The target was an ABM domain-containing protein from Cryptococcaceae.

Target sequence: MGFITLITLWAKEGQRENLIRSINEIKKEVEEKEPGTKKYHLGASQDDPNELWVWEEYESDEALAIHAKNEAVQVWKTKWDEQLARPMRKQVLSIV

Starting minibinder: SLGLSVEELAEKFLEEFAAQQGVPPPDDEVLEVAREVFEGLDIEDEESIKRAYEELIERLKELPDDTSNRQFLLALIAFTPDDFVRMIRKIAQ

Co-folded model of the target and the binder:
Amino acid sequence: MGFITLITLWAKEGQRENLIRSINEIKKEVEEKEPGTKKYHLGASQDDPNELWVWEEYESDEALAIHAKNEAVQVWKTKWDEQLARPMRKQVLSIV
Amino acid sequence: SLGLSVEELAEKFLEEFAAQQGVPPPDDEVLEVAREVFEGLDIEDEESIKRAYEELIERLKELPDDTSNRQFLLALIAFTPDDFVRMIRKIAQ
């Protein structure tokens, strides 16, 4: 069953561009290797320049599991402490 | 260093994992499943920990499809077995 995850990220001071770069590397690998990840969009808050949002759409739980093993995702996990001011927030949405 | 009981390990994992992943704390049904899955856990055996990860996911899929449990389950699926091993060992030391 398909679903959306909506992720909020808060960059540390001076890390916004590095965070954007990391997410775009993930997005590139998604586009090349993950047909089950139907959408992967990065947006920036217009109110807080260090607040970013990622809209991710998966066709199934298995598609999410495949995405989690994405090499760019694994590399980015090693950078969370350097880039993130606080823990991310995840919300799961149904496709209606 | 202090050893943790199976119950304490399960409770700390659920609390710390939910906080790390930015999802609501799971309910008591999830905690009871985790306690049961962790009962036979061998911290010294990486494969035992990975089997517990896979069993936890399979057991949680069988619970009623409540919204908070669904969010926790999806975060766990996205975590991977290797991440689970690292976190369990960190909590247990």

None of these binders was made or tested, so every structure and outcome here is a prediction.

We begin with the swap of binder arginine 70 to serine, which ranked worse than the starting design. Arg70 had formed a salt bridge with the target's Asp61. Serine is short and uncharged, and with it the binder could not be placed reliably, which suggested that this charge pair helped anchor the complex.

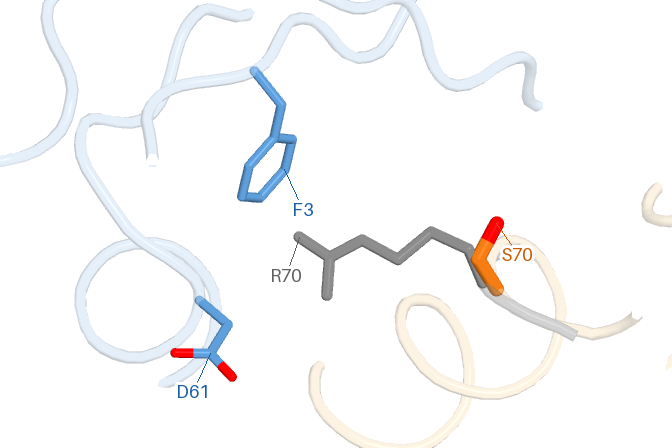
Arginine 70 to serine beside target Phe3 and Asp61, with the old side chain gray, the new one orange and target residues blue. Here and below, any dashes link polar atoms that lie close in one sampled model; the text follows the consensus of the predictions, so the two can differ.

Isoleucine 77 to asparagine, together with threonine 80 to methionine, also came out behind. Ile77, on the binder's fourth helix, had rested against target Asp61, Leu64 and Ala65, and the loop residue Thr80 against target Ala68. Again no dependable complex emerged. A polar amide may have suited that largely nonpolar patch poorly, though methionine could have contributed.

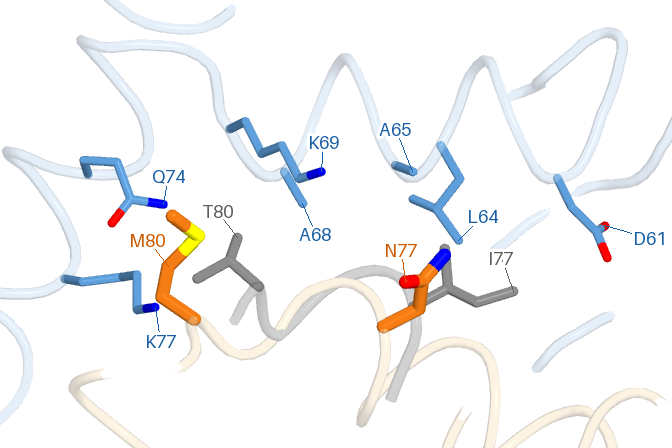
Isoleucine 77 to asparagine and threonine 80 to methionine, near target Asp61, Leu64, Ala65 and Ala68.

The variant pairing glutamine 71 to valine with alanine 78 to glycine scored above the start. Val71 kept glutamine's contact with target Val92, now matching one hydrophobic side chain with another. Gly78 gave up alanine's packing against target Leu64 but made a backbone hydrogen bond to target Lys77. Either might have helped, and both went into the baseline, our running best.

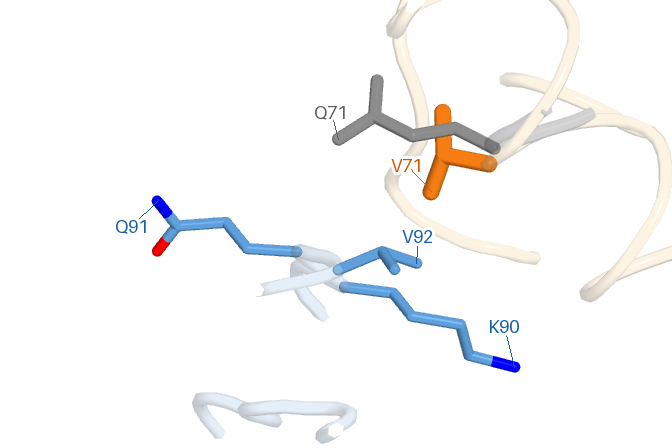
Glutamine 71 to valine, with target Lys90, Gln91 and Val92.

Leucine 74 to valine, on its own, ranked better still and was kept. Both side chains sat against the target's Phe3, Leu64 and Val92, so the contacts did not explain the gain. Perhaps the more compact valine fitted this hydrophobic patch more comfortably.

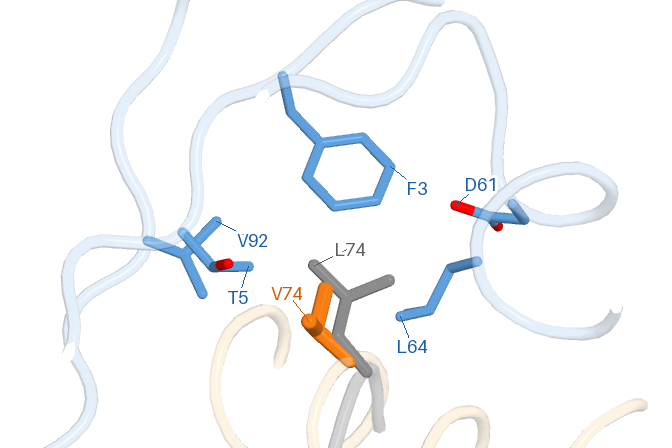
Leucine 74 to valine, among target Phe3, Leu64 and Val92.

Next came lysine 61 to tyrosine with arginine 70 to glutamate, and this variant fell far behind the baseline. Binder Lys61 had only grazed target Asp61, whereas tyrosine packed against it and formed a hydrogen bond. Binder Ala75 also settled against target Lys90. But Glu70 held no lasting contact, and trading a salt bridge for a like charge near Asp61 probably outweighed those additions.

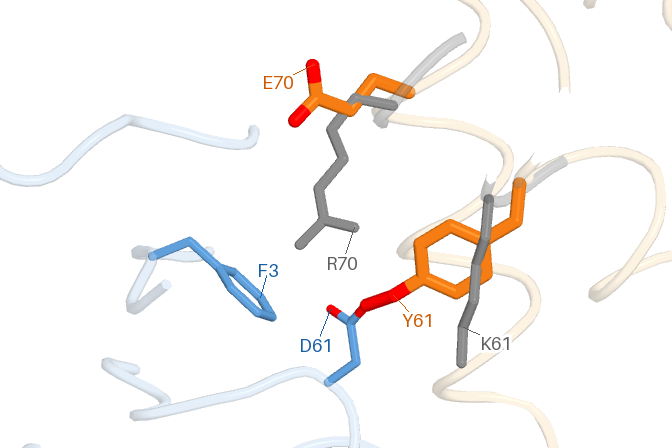
Lysine 61 to tyrosine and arginine 70 to glutamate, near target Phe3 and Asp61.

Alanine 19 to glutamate, glycine 22 to serine, glycine 78 to tyrosine and aspartate 83 to phenylalanine together ranked far worse. Tyr78 spread across target His67, Ala68, Val73, Lys77 and Trp80, but much else gave way. Glu19 lost alanine's faint touch on target Pro87, Ser22 lost the backbone hydrogen bond to target Lys90, and Phe83 replaced a salt bridge to Lys77 with simple packing. Binder Gln20, Val23 and Phe79 shed contacts too. The extra aromatic surface apparently could not compensate.

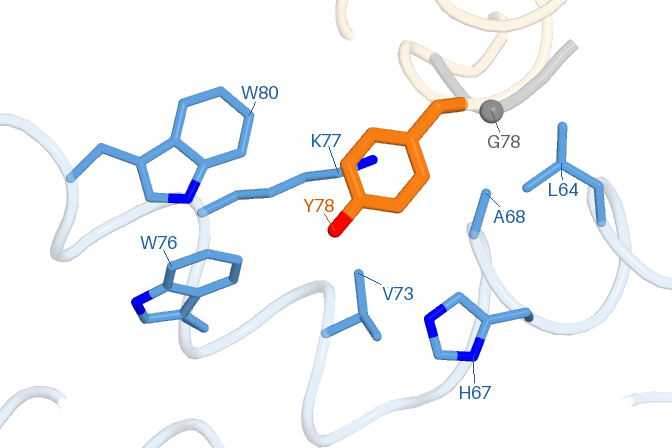
Glycine 78 to tyrosine, with target His67, Ala68, Val73, Lys77 and Trp80.

With arginine 70 to methionine and valine 74 to alanine, the design scored far below the baseline, and its position on the target became uncertain. Methionine has length but no charge to offer target Asp61, and alanine likely left a gap against target Phe3, Leu64 and Val92. Their separate costs could not be told apart.

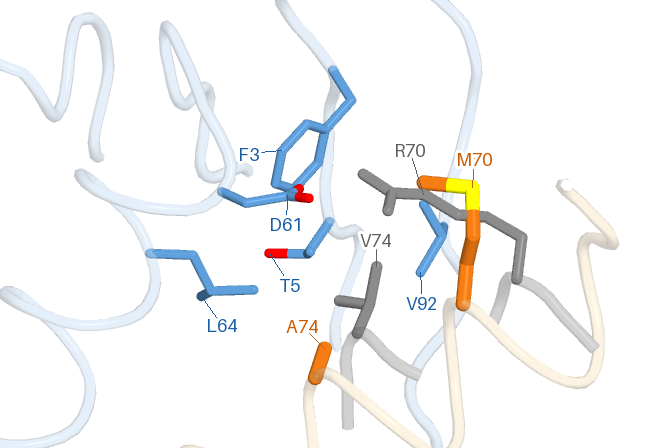
Arginine 70 to methionine and valine 74 to alanine, near target Phe3, Asp61, Leu64 and Val92.

Glutamine 21 to histidine plus alanine 75 to valine came out behind in the prediction. Gln21, on the binder's first helix, had hydrogen-bonded to target Lys90; histidine packed against that residue and bonded to it backbone to backbone. Val75, like alanine, only brushed Lys90. These contacts offered no clear reason for the decline.

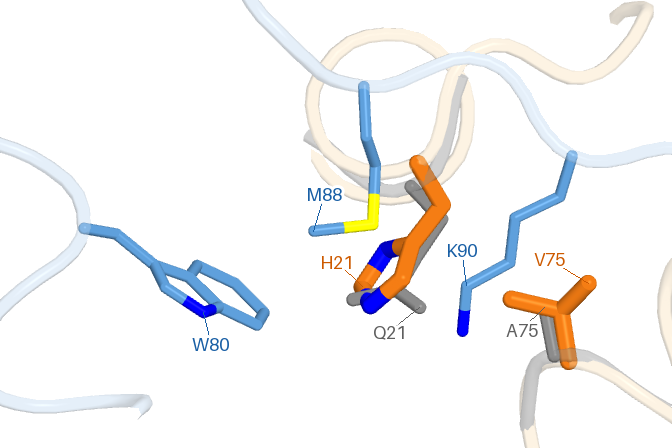
Glutamine 21 to histidine and alanine 75 to valine, with target Trp80, Met88 and Lys90.

Glycine 78 to phenylalanine with threonine 80 to leucine ranked about level, so the baseline stayed. Where glycine had made only light contact in the baseline, the ring covered the same target residues as the earlier tyrosine. Leu80 reached target Lys69 as well as Ala68, and binder Val71 and Ala75 gained packing, but Gln21 lost its hydrogen bond to target Lys90. So there was room for a ring, yet more contact did not mean a better rank.

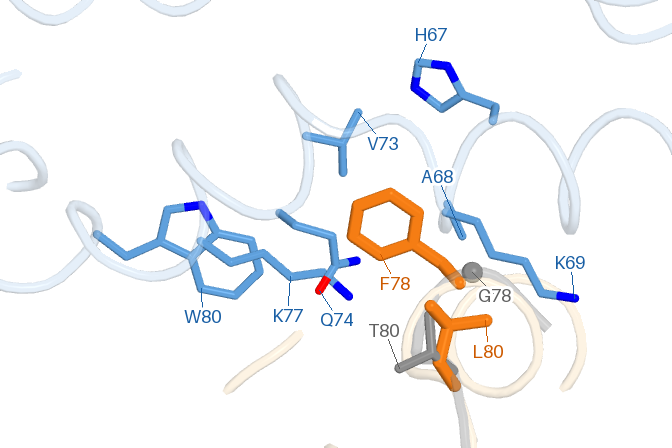
Glycine 78 to phenylalanine and threonine 80 to leucine, near target His67, Ala68, Lys69, Lys77 and Trp80.

The combination of glutamine 20 to glutamate, glycine 22 to threonine, valine 23 to tryptophan and threonine 80 to valine ranked far worse. Val80 still met target Ala68, but the end of the first helix and its adjoining loop lost their hold. Glu20 left target Trp80, Thr22 leaned on target Pro87 instead of bonding to Lys90, and Trp23 scarcely reached that lysine, against which valine had packed. Gln21's hydrogen bond vanished too. Plausibly, the loop needed small residues to lie close to the target's strand.

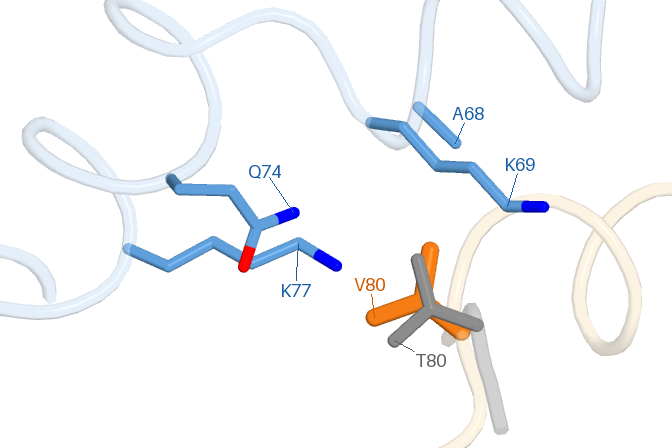
Threonine 80 to valine, with target Ala68, Lys69, Gln74 and Lys77.

Another variant carried glutamine 21 to glutamate, valine 74 to threonine, alanine 75 to glutamate and aspartate 83 to asparagine, and it came out far behind. No reliable binding arrangement was found. Threonine brought a hydroxyl to the hydrophobic patch, asparagine removed the charge paired with target Lys77, and both glutamates altered positions beside target Lys90. No single swap could be blamed.

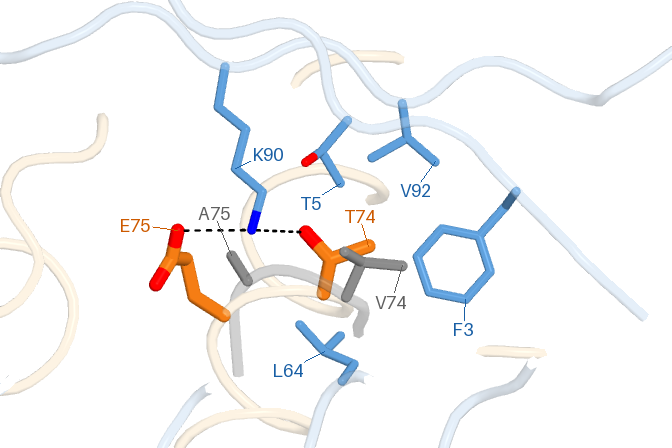
Valine 74 to threonine and alanine 75 to glutamate, near target Phe3, Leu64, Lys90 and Val92.

Phenylalanine 38 to leucine, glycine 40 to asparagine, glutamate 58 to arginine and leucine 73 to asparagine together scored below the baseline. None of these positions held a persistent target contact before or after, yet binder Phe79 lost its backbone hydrogen bond to target Lys77. The effect may have passed through the binder's own fold.

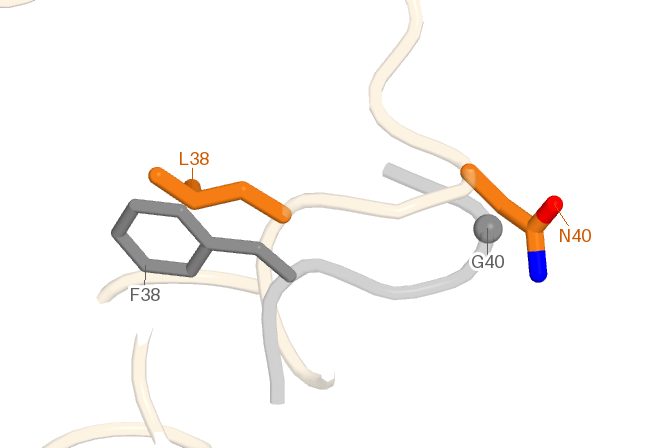
Phenylalanine 38 to leucine and glycine 40 to asparagine, with no target residue close enough to draw.

Isoleucine 43 to valine, threonine 67 to serine, isoleucine 77 to leucine and methionine 87 to isoleucine ranked better, and all were carried forward. Only position 77 steadily touched the target, where leucine kept Asp61 and Leu64 but released Ala65. Nearby, binder Phe79 exchanged its backbone hydrogen bond for packing against target Lys77 and Trp80. That rearrangement was a plausible source of the gain, although this variant alone could not assign credit.

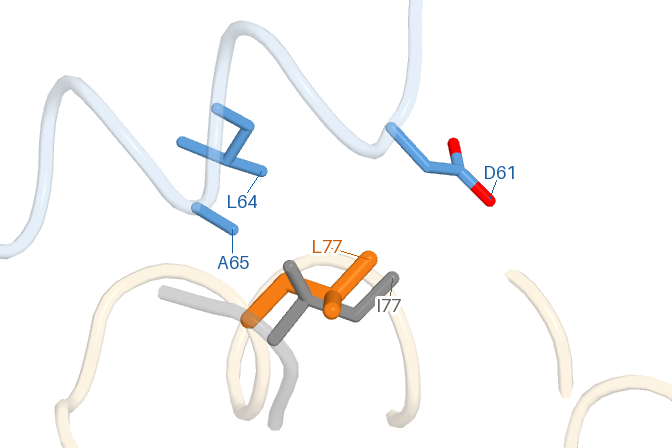
Isoleucine 77 to leucine, beside target Asp61, Leu64 and Ala65.

Against this new baseline, glutamine 21 to asparagine, valine 71 to isoleucine, alanine 75 to valine and aspartate 83 to asparagine came out behind. Asn21 still bonded to target Lys90, Val75 still only skimmed it, and Ile71 still met target Val92. Asn83 kept aspartate's hydrogen bond to target Gln74 but could not form the salt bridge with Lys77. That was the clearest loss, and a possible cause.

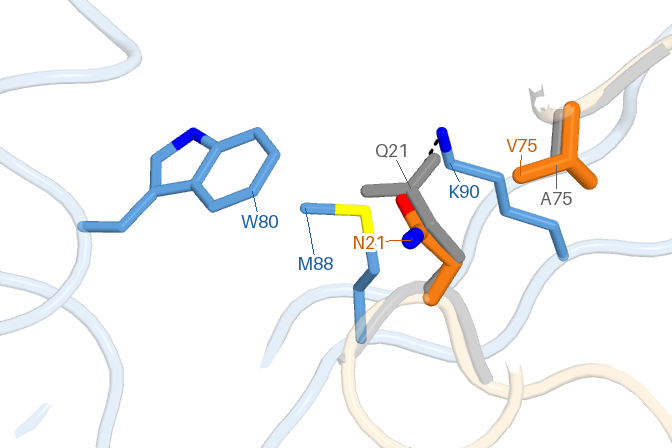
Glutamine 21 to asparagine and alanine 75 to valine, with target Trp80, Met88 and Lys90.

Glycine 22 to alanine, lysine 61 to leucine, arginine 70 to alanine and valine 74 to leucine scored far below the baseline, leaving no trustworthy placement. In the baseline, Gly22 bonded to the backbone of target Met88 and Lys90, and Val74 packed against target Phe3 and Val92. Both were changed, and both positive charges near target Asp61 were removed. Losing Arg70 and restoring Leu74 had each already hurt alone.

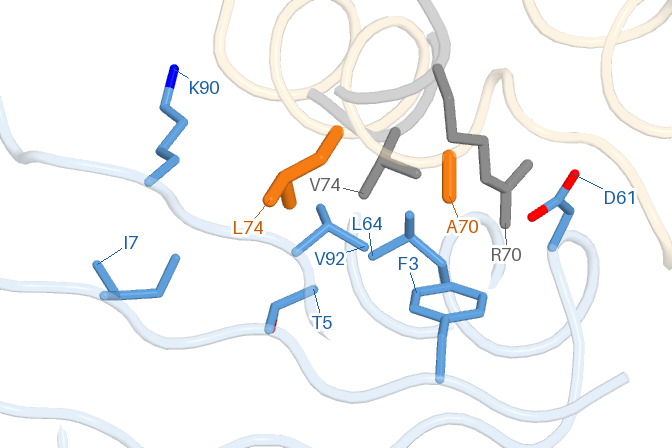
Arginine 70 to alanine and valine 74 to leucine, near target Phe3, Asp61, Leu64 and Val92.

Reverting leucine 77 to isoleucine ranked worse. Isoleucine regained target Ala65, but binder Phe79 no longer packed against target Lys77 and Trp80. This single swap showed that leucine itself mattered to the prediction, probably because its shape let Phe79 settle onto the target.

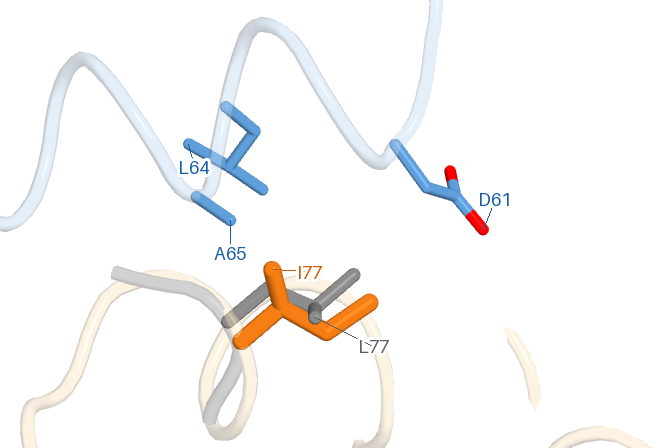
Leucine 77 to isoleucine, beside target Asp61, Leu64 and Ala65.

The best design therefore carried Val43, Ser67, Val71, Val74, Leu77, Gly78 and Ile87. It ranked far better than the start, with a confidently predicted interface.

Final sequence: SLGLSVEELAEKFLEEFAAQQGVPPPDDEVLEVAREVFEGLDVEDEESIKRAYEELIERLKELPDDSSNRVFLVALLGFTPDDFVRIIRKIAQ

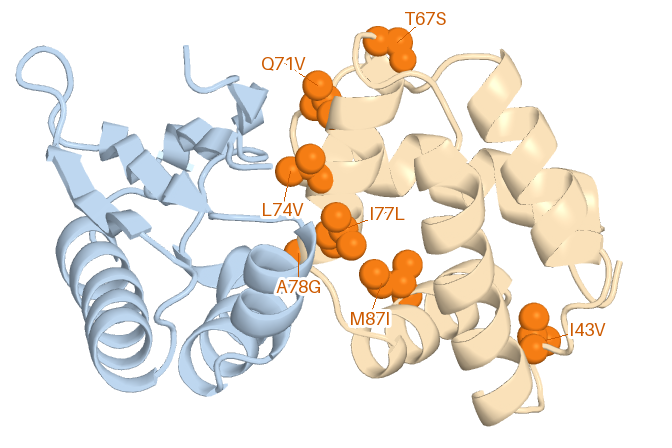
The final complex, with the target pale blue, the binder pale orange and side chains that differ from the start as orange spheres.

So what did this target want? The predictions favored a hydrophobic face on the binder's fourth helix, with Val71 against target Val92, Val74 against Phe3 and Val92, and Leu77 against Leu64 and Asp61. Shape mattered, since valine beat leucine at 74 and leucine beat isoleucine at 77. Just beyond, they favored Phe79 against target Lys77 and Trp80. Gly78 and Thr80 sufficed, and enlarging both brought no net gain.

Around that face, the predictions favored a positive Arg70 for target Asp61 and a negative Asp83 for target Lys77. They also favored keeping binder Gln20 against target Trp80, Gln21 and Val23 at target Lys90, and a glycine at 22 whose backbone could pair with target Met88 and Lys90. The changes to avoid were removing either salt bridge, putting polar residues at 74 or 77, and adding bulk to the Gly22 loop, although of these only the loss of Arg70 was tried on its own.